Engineer: A lone histidine sits among acidic residues on the helical face of our target, a CARD domain-containing protein.

The target sequence is: MDQRARSYLLQNRQALESDIKTSYIMDHMIADDTLTVMEEEKVKAQTTQKERAAMLLKLIIAKDNYAYISFYNALQQEGYKDLAALLQDGLPIISPSNKNNSEDGITSYG

The starting design, an 81-residue minibinder, is: QHLSRAEVEALLARLRAEKREYQAIYRAIVARINAAEARIAEDGDEEAEEEFRRLKIEEREVLTLNRRVFIEIEAAEQQLQ

This is the structural model for those sequences.
Amino acid sequence: MDQRARSYLLQNRQALESDIKTSYIMDHMIADDTLTVMEEEKVKAQTTQKERAAMLLKLIIAKDNYAYISFYNALQQEGYKDLAALLQDGLPIISPSNKNNSEDGITSYG
Amino acid sequence: QHLSRAEVEALLARLRAEKREYQAIYRAIVARINAAEARIAEDGDEEAEEEFRRLKIEEREVLTLNRRVFIEIEAAEQQLQ
């Protein structure tokens, strides 16, 4: 994961951990192939909402730029607009691999 | 009721193709939701608000289908061990 993207997750960790409910967020990430069912089970094994959110963030931070974008999308889809806004400037640029076919500041998603 | 290795591999190929199809549908729904949200934020468009509500239902449905297929893939992969 880009250092900028990782930095945005770490800077906002407390807000993310205190506010998010992980189950619907994980559904989006599984659909994007950025989270596995085994990883979801690891998150669900945590006892409290805060601990589940912390485990999910720990898993995401260890992943690639696609996982950051997928998590951002999941926050938006599940109504966490204020939290998504905190992460917006950290969105990595996914070059389509000298596939400069995408003209947007945000490339096509995974 | 044992499937042969070849039969399990054929099942996996079908399930993976089905999962790819659900992922494509999911991404199309998300793009339409995002477009509807932009219209709502810009104008308070009532037609866009109704489309947003319908798309959220469709989004939840495709997420459920994708999860079921993913579980079936995982079970079939275990049979190959």

Analyst: That is target His28, and the binder lays two helices across the site. All structures and outcomes here are computed, with nothing measured in a lab.

Engineer: If we introduce Glu59Trp, Leu63Gln and Asn66Gln into the binder, should we expect it to improve?

Analyst: No, expect a large decline. These second-helix residues originally cover target Asp27, His28 and Ala31. The variant cannot be placed reliably, so its contacts offer no explanation.

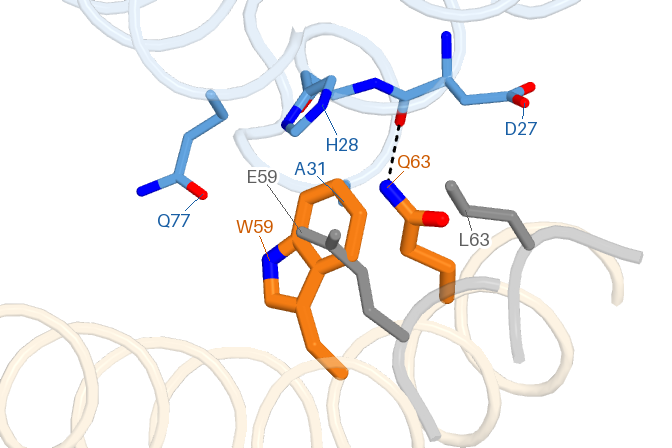
Leu63Gln and Glu59Trp near target Asp27, His28 and Ala31, with old side chains gray, new ones orange and target residues blue. Dashes in these pictures mark polar contacts in a single prediction; only those that persist from model to model count as bonds in the text.

Engineer: What's the verdict on Gln23Met with Tyr26Trp?

Analyst: Unfavourable, with much weaker predicted binding. On the first helix, Gln23 hydrogen-bonds to target Asp33 and the Ala31 backbone, and Tyr26 to target His28 and Asn73. Losing those polar groups may matter, but the new pose is uncertain.

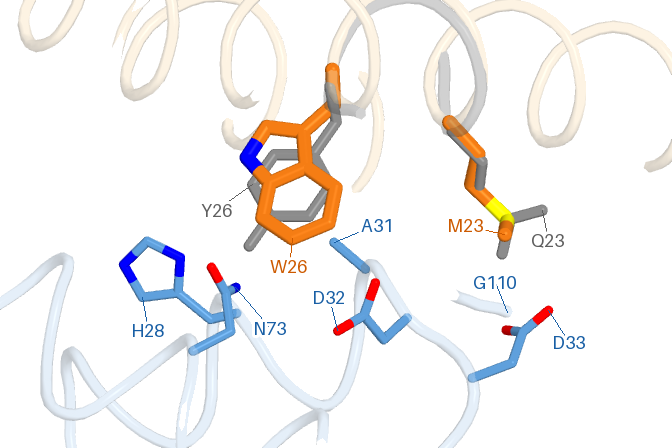
Tyr26Trp and Gln23Met, overlaid on the earlier pose, near target His28, Ala31, Asp33 and Asn73.

Engineer: Does Gln23Leu with Ile33Pro strengthen binding?

Analyst: No, predicted binding gets weaker. Leu23 rests against target Asp32 and Asp33 without glutamine's hydrogen bonds, and binder Arg27 loses its salt bridge to Asp32. Pro33 gives up a glancing contact with target Gln77 and may distort the helix.

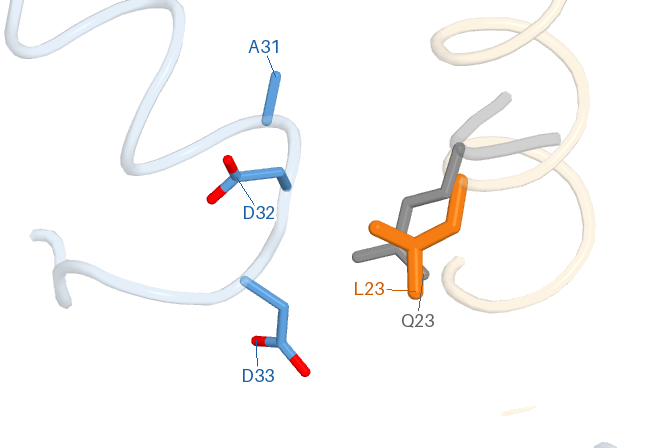
Gln23Leu beside target Ala31, Asp32 and Asp33.

Engineer: Summarise the consequence of Ile33Trp, Glu59Leu and Glu74Arg.

Analyst: Greatly reduced binding is predicted. Trp33 leans on target Gln77 and Leu59 stays against His28, while Arg74 loses a faint contact with Val37 and Met38. Binder Asn34 and Lys56 both stop hydrogen-bonding to Gln77, perhaps because the tryptophan crowds it.

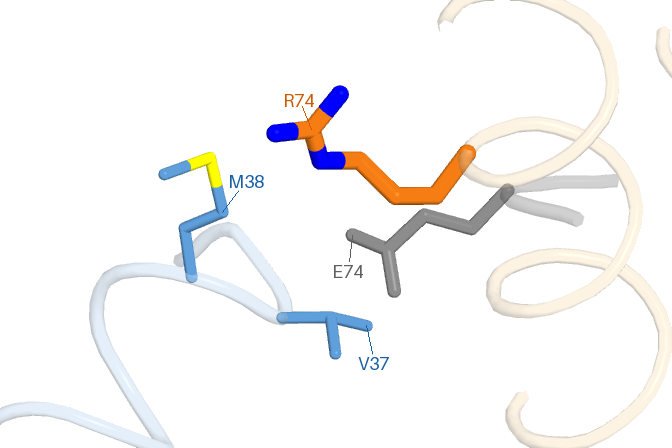
Glu74Arg near target Val37 and Met38.

Engineer: What happens if we go with Asn34Leu, Lys56Glu and Phe70Tyr?

Analyst: Predicted binding gets much weaker. The first two mutations remove hydrogen-bond donors to target Gln77, and the third adds a hydroxyl to a ring lying against Ile30 and Val37. Without a dependable pose, the blame cannot be assigned.

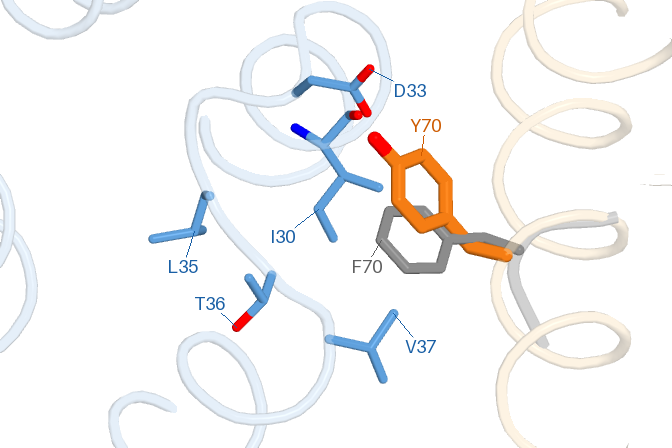
Phe70Tyr, overlaid on the earlier pose, near target Ile30, Thr36 and Val37.

Engineer: If you tried Tyr26Lys and Arg60Ser, what would you anticipate?

Analyst: A steep predicted decline. Lys26 keeps target His28 and pairs with Asp32, but lacks tyrosine's contacts with Ala31 and Asn73. Ser60 loses arginine's contact with target Tyr24 and its salt bridges to Asp27 and Glu78. The binder also shifts position.

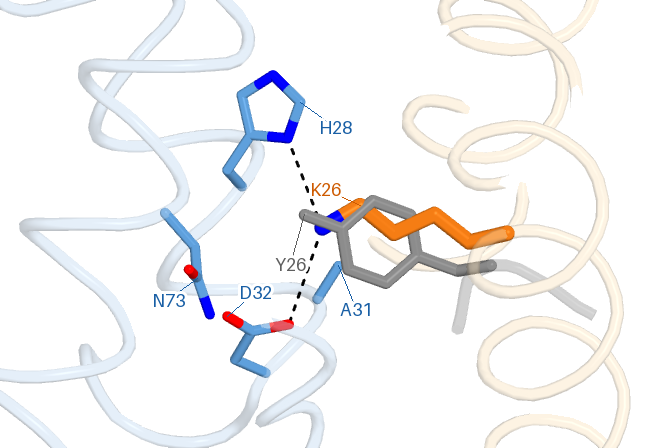
Tyr26Lys among target His28, Ala31, Asp32 and Asn73.

Engineer: With Arg60Phe and Arg67Ile, should we expect improvement?

Analyst: No, expect a large decline. Both arginines pair with target Asp27, with Arg60 also reaching Glu78 and Arg67 reaching Glu40. No reliable pose emerges, plausibly because hydrophobic side chains cannot complement these acids.

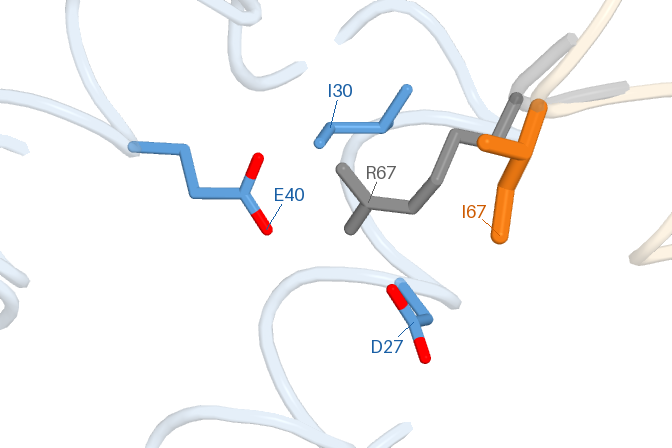
Arg67Ile, overlaid on the earlier pose, near target Asp27, Ile30 and Glu40.

Engineer: What's the verdict on Gln23Asn with Leu63Lys?

Analyst: Strongly unfavourable in the prediction. Asparagine shortens the side chain that reaches target Ala31 and Asp33, and lysine puts a charge where leucine covers Asp27 and His28. The variant's placement is too uncertain to say more.

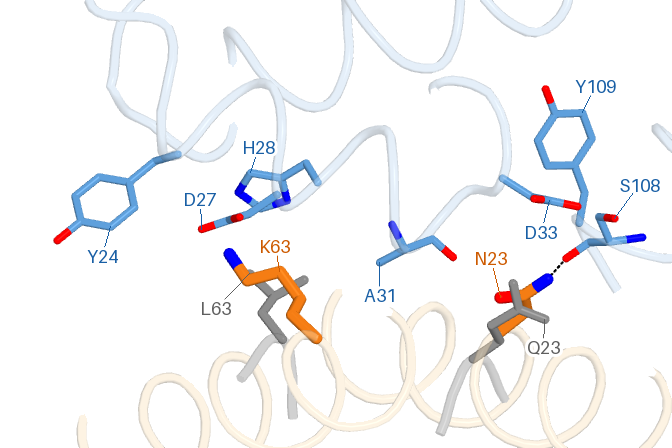
Leu63Lys and Gln23Asn near target Asp27, His28, Ala31 and Asp33.

Engineer: Does Asn34Gln with Leu63Ala strengthen binding?

Analyst: No, predicted binding gets far weaker. Glutamine lengthens a hydrogen-bond partner of target Gln77, and alanine removes most of the bulk over Asp27 and His28. Either could hurt, and the pose is again unresolved. The starting sequence remains the best design so far.

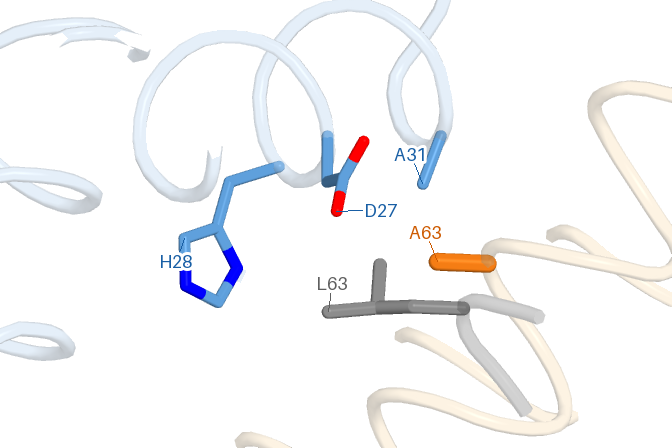
Leu63Ala near target Asp27, His28 and Ala31.

Engineer: Summarise the consequence of Glu59Gln with Leu63Phe.

Analyst: Enhanced binding is predicted, making this the best design so far. Gln59 stays against target His28, removes a negative charge near Glu78 and hydrogen-bonds to Gln77. Phe63 extends leucine's coverage of Asp27 and His28 to Ala31, and binder Lys56 gains a salt bridge to Glu78. Less repulsion and fuller packing may both contribute. We carry both mutations forward.

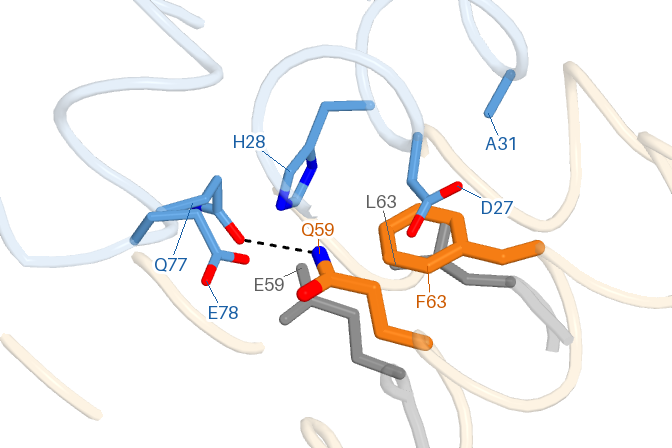
Leu63Phe and Glu59Gln with target Asp27, His28, Ala31, Gln77 and Glu78.

Engineer: What happens with Val30Asn, Gln59Asn and Glu74Tyr?

Analyst: Predicted binding gets much weaker. Asn30 keeps valine's contact with target Gln77 but loses Tyr109, while Tyr74 settles against Met38. Asn59 only grazes His28 and lacks the hydrogen bond to Gln77, suggesting it is too short.

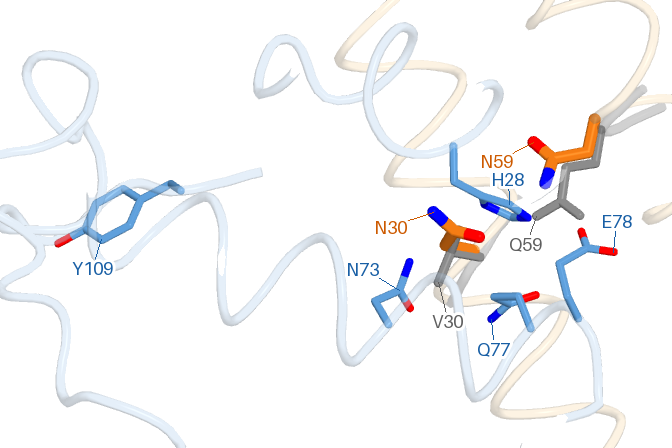
Val30Asn and Gln59Asn near target His28, Gln77 and Tyr109.

Engineer: What would you anticipate from Val30Pro with Phe63His?

Analyst: A predicted decline. Pro30 loses target Tyr109 and may strain the first helix, where Tyr26 lets go of target Asn73 and Arg27 loses its salt bridge to Asp32. His63 still covers Asp27 and His28, but the smaller ring misses Ala31.

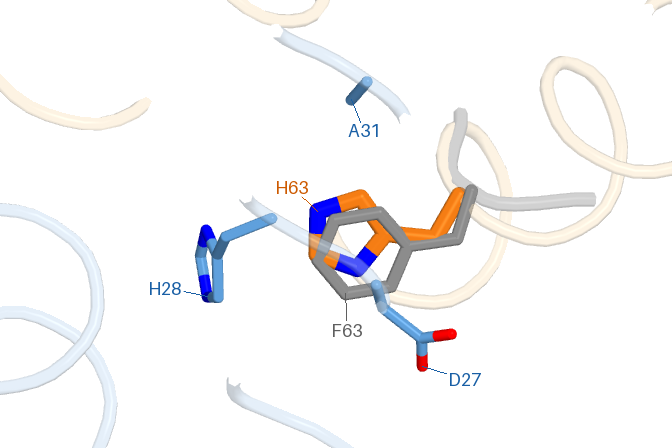
Phe63His beside target Asp27, His28 and Ala31.

Engineer: Should we expect Arg60Glu and Phe63Asn to improve the binder?

Analyst: No, expect a large decline. Glu60 loses target Tyr24 and brings negative charge to an acidic area. Asn63 merely brushes the Asp27, His28 and Ala31 surface that phenylalanine covers, and binder Lys56 no longer pairs with Glu78.

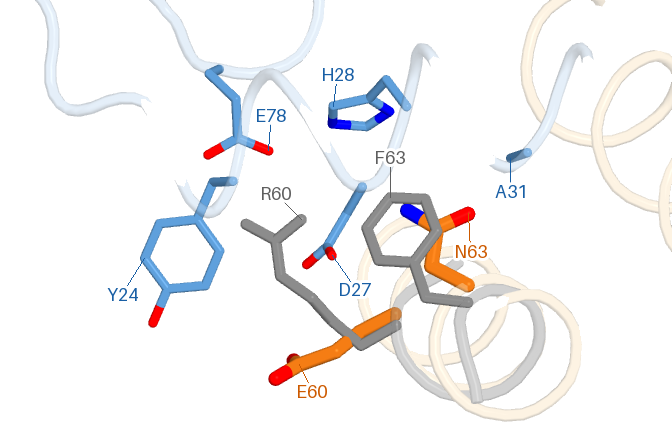
Phe63Asn and Arg60Glu near target Tyr24, Asp27, His28, Ala31 and Glu78.

Engineer: What's the verdict on Gln23Lys with Phe70His?

Analyst: Favourable: predicted binding improves. Gln23 by now only skims the target, whereas Lys23 lies against Asp32 and Asp33, where positive charge should suit. His70 trades contact with target Thr36 and Val37 for Asp33 and a hydrogen bond to the Ile30 backbone. Binder Glu74 also gains hydrogen bonds to the backbone of Val37 and Met38. Both mutations join the best design so far.

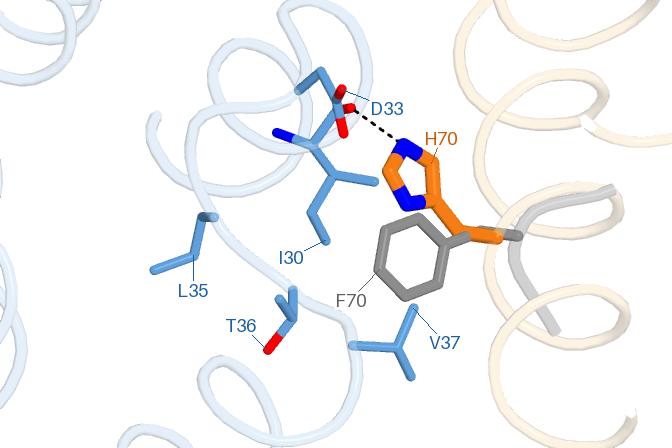
Phe70His among target Ile30, Asp33, Thr36 and Val37.

Engineer: Does Arg27Phe with Val30Tyr strengthen binding?

Analyst: No, predicted binding stays about the same. Phe27 touches target Asp32 and Asp104 but forfeits the salt bridge to Asp32 and the contact with Tyr109. Tyr30 reaches His28 and hydrogen-bonds with Asn73 and Gln77. Gains and losses may cancel, and neither mutation is kept.

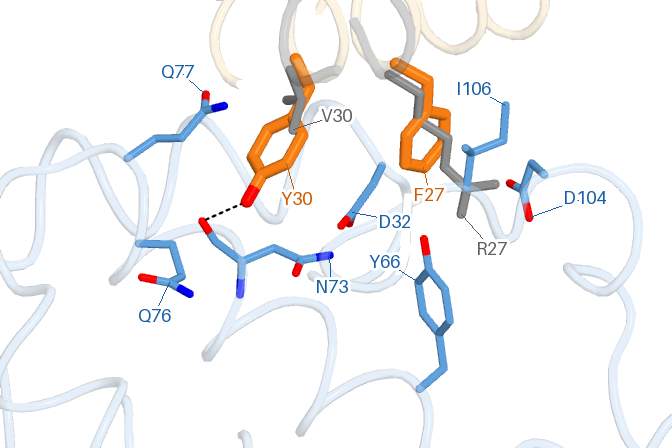
Arg27Phe and Val30Tyr near target Asp32, Asn73, Gln77 and Asp104.

Engineer: Summarise the consequence of Ala17Pro, Asn66Ser and His70Leu.

Analyst: Enhanced binding is predicted. Leu70 swaps histidine's contacts at target Ile30 and Asp33 for Thr36 and Val37, a reasonable match for an aliphatic side chain. Ser66 stays against Ala31, and position 17 is off the interface before and after. Binder Arg27 gains a hydrogen bond to the target Ile106 backbone. No single mutation can take the credit, and all three enter the best design so far.

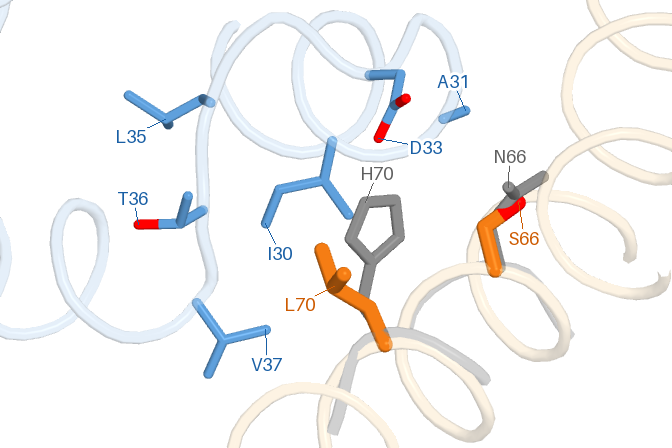
His70Leu and Asn66Ser near target Ile30, Ala31, Thr36 and Val37.

Engineer: What happens with Lys19Arg, Arg27Trp and Lys56Arg?

Analyst: Predicted binding gets much weaker. Arg19 keeps the salt bridge to target Asp33 but loses the Ala31 backbone, and Arg56 trades the Gln77 backbone for Glu78. Trp27 sits against Ala31 and Asp32, abandoning arginine's salt bridge and its hold on the target's tail at Asn101, Ile106 and Tyr109, which may be the costliest loss.

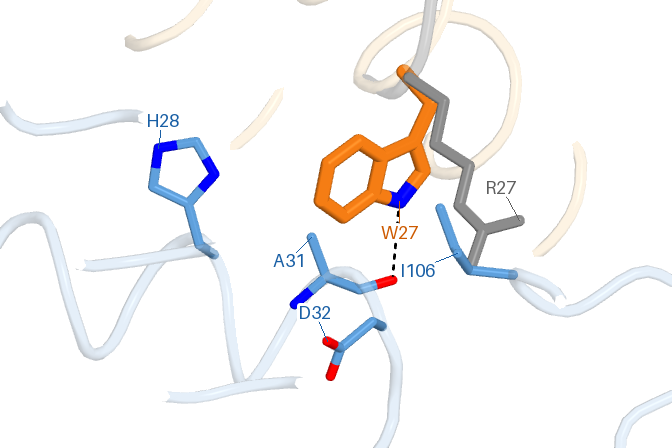
Arg27Trp, with the old binder overlaid on the new pose, near target Ala31, Asp32 and Ile106.

Engineer: What would you anticipate from Lys19Glu with Arg27Phe?

Analyst: A predicted decline. Glu19 replaces a salt bridge to target Asp33 with a like charge and drops the backbone hydrogen bonds to Ile30 and Ala31. Phe27 rests on Ala31 and Asp32 and loses the tail. The earlier design with Phe27 holds level, so the charge reversal or the absence of Tyr30 may matter.

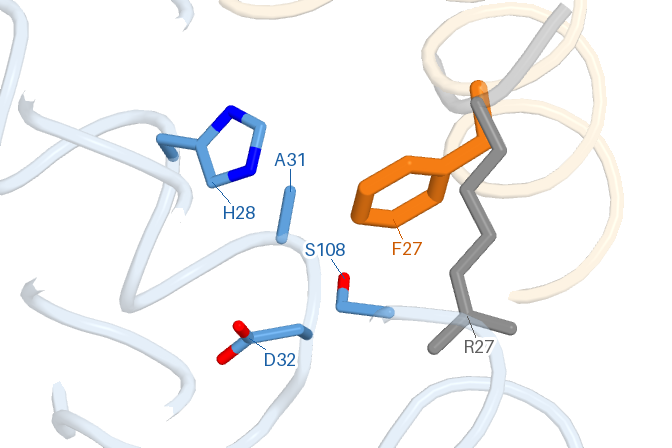
Arg27Phe, with the old binder overlaid on the new pose, near target Ala31 and Asp32.

Engineer: Should we expect Gln59Met and Leu70Tyr to improve the binder?

Analyst: No, expect a decline. Met59 still touches target His28 but loses the hydrogen bond to Gln77. Tyr70 contacts Ile30 instead of Thr36 and Val37, and binder Lys19 loses its hydrogen bonds to the target backbone.

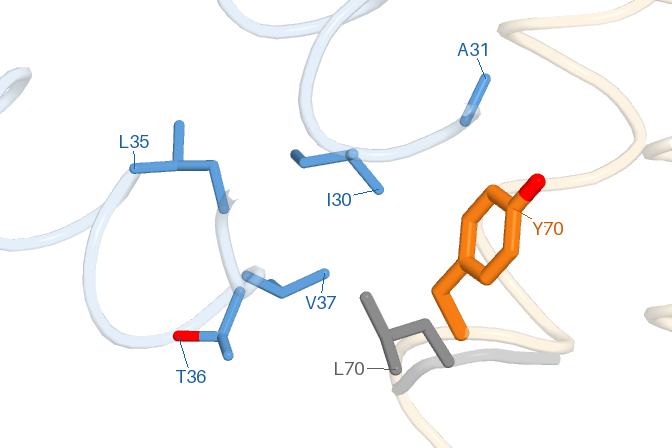
Leu70Tyr near target Ile30, Thr36 and Val37.

Engineer: Which design comes out best overall?

Analyst: The one combining Ala17Pro, Gln23Lys, Glu59Gln, Leu63Phe, Asn66Ser and Phe70Leu. It is predicted to bind far better than the start, with a confidently modelled interface.

Its sequence is: QHLSRAEVEALLARLRPEKREYKAIYRAIVARINAAEARIAEDGDEEAEEEFRRLKIEQREVFTLSRRVLIEIEAAEQQLQ

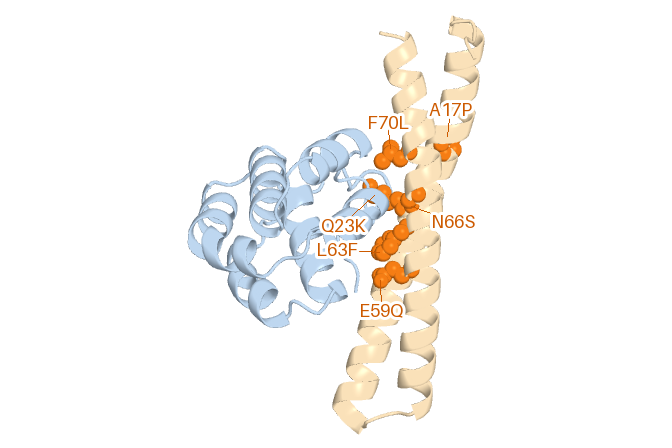
The final complex, with the target pale blue, the binder pale orange and side chains that differ from the start as orange spheres.

Engineer: So what does this target want from a binder?

Analyst: Every design changes several residues together, so single-position preferences are inferences. The predictions favour aromatic cover over target His28 and Ala31, from binder Tyr26 and Phe63. Around that, they favour positive side chains: Lys19 and Lys23 by target Asp32 and Asp33, Arg27 between Asp32 and the tail, Arg60 by Glu78, and Arg67 by Asp27 and Glu40.

They also favour hydrogen-bond donors to target Gln77, from binder Asn34, Lys56 and Gln59. Leucine suits position 70 against target Thr36 and Val37, with binder Glu74 bonding to the nearby backbone.

The predictions disfavour designs with acids at binder positions 19, 56 or 60, small or polar residues at 63, tyrosine at 70, or proline at 30 or 33, in the middle of the first helix's binding face.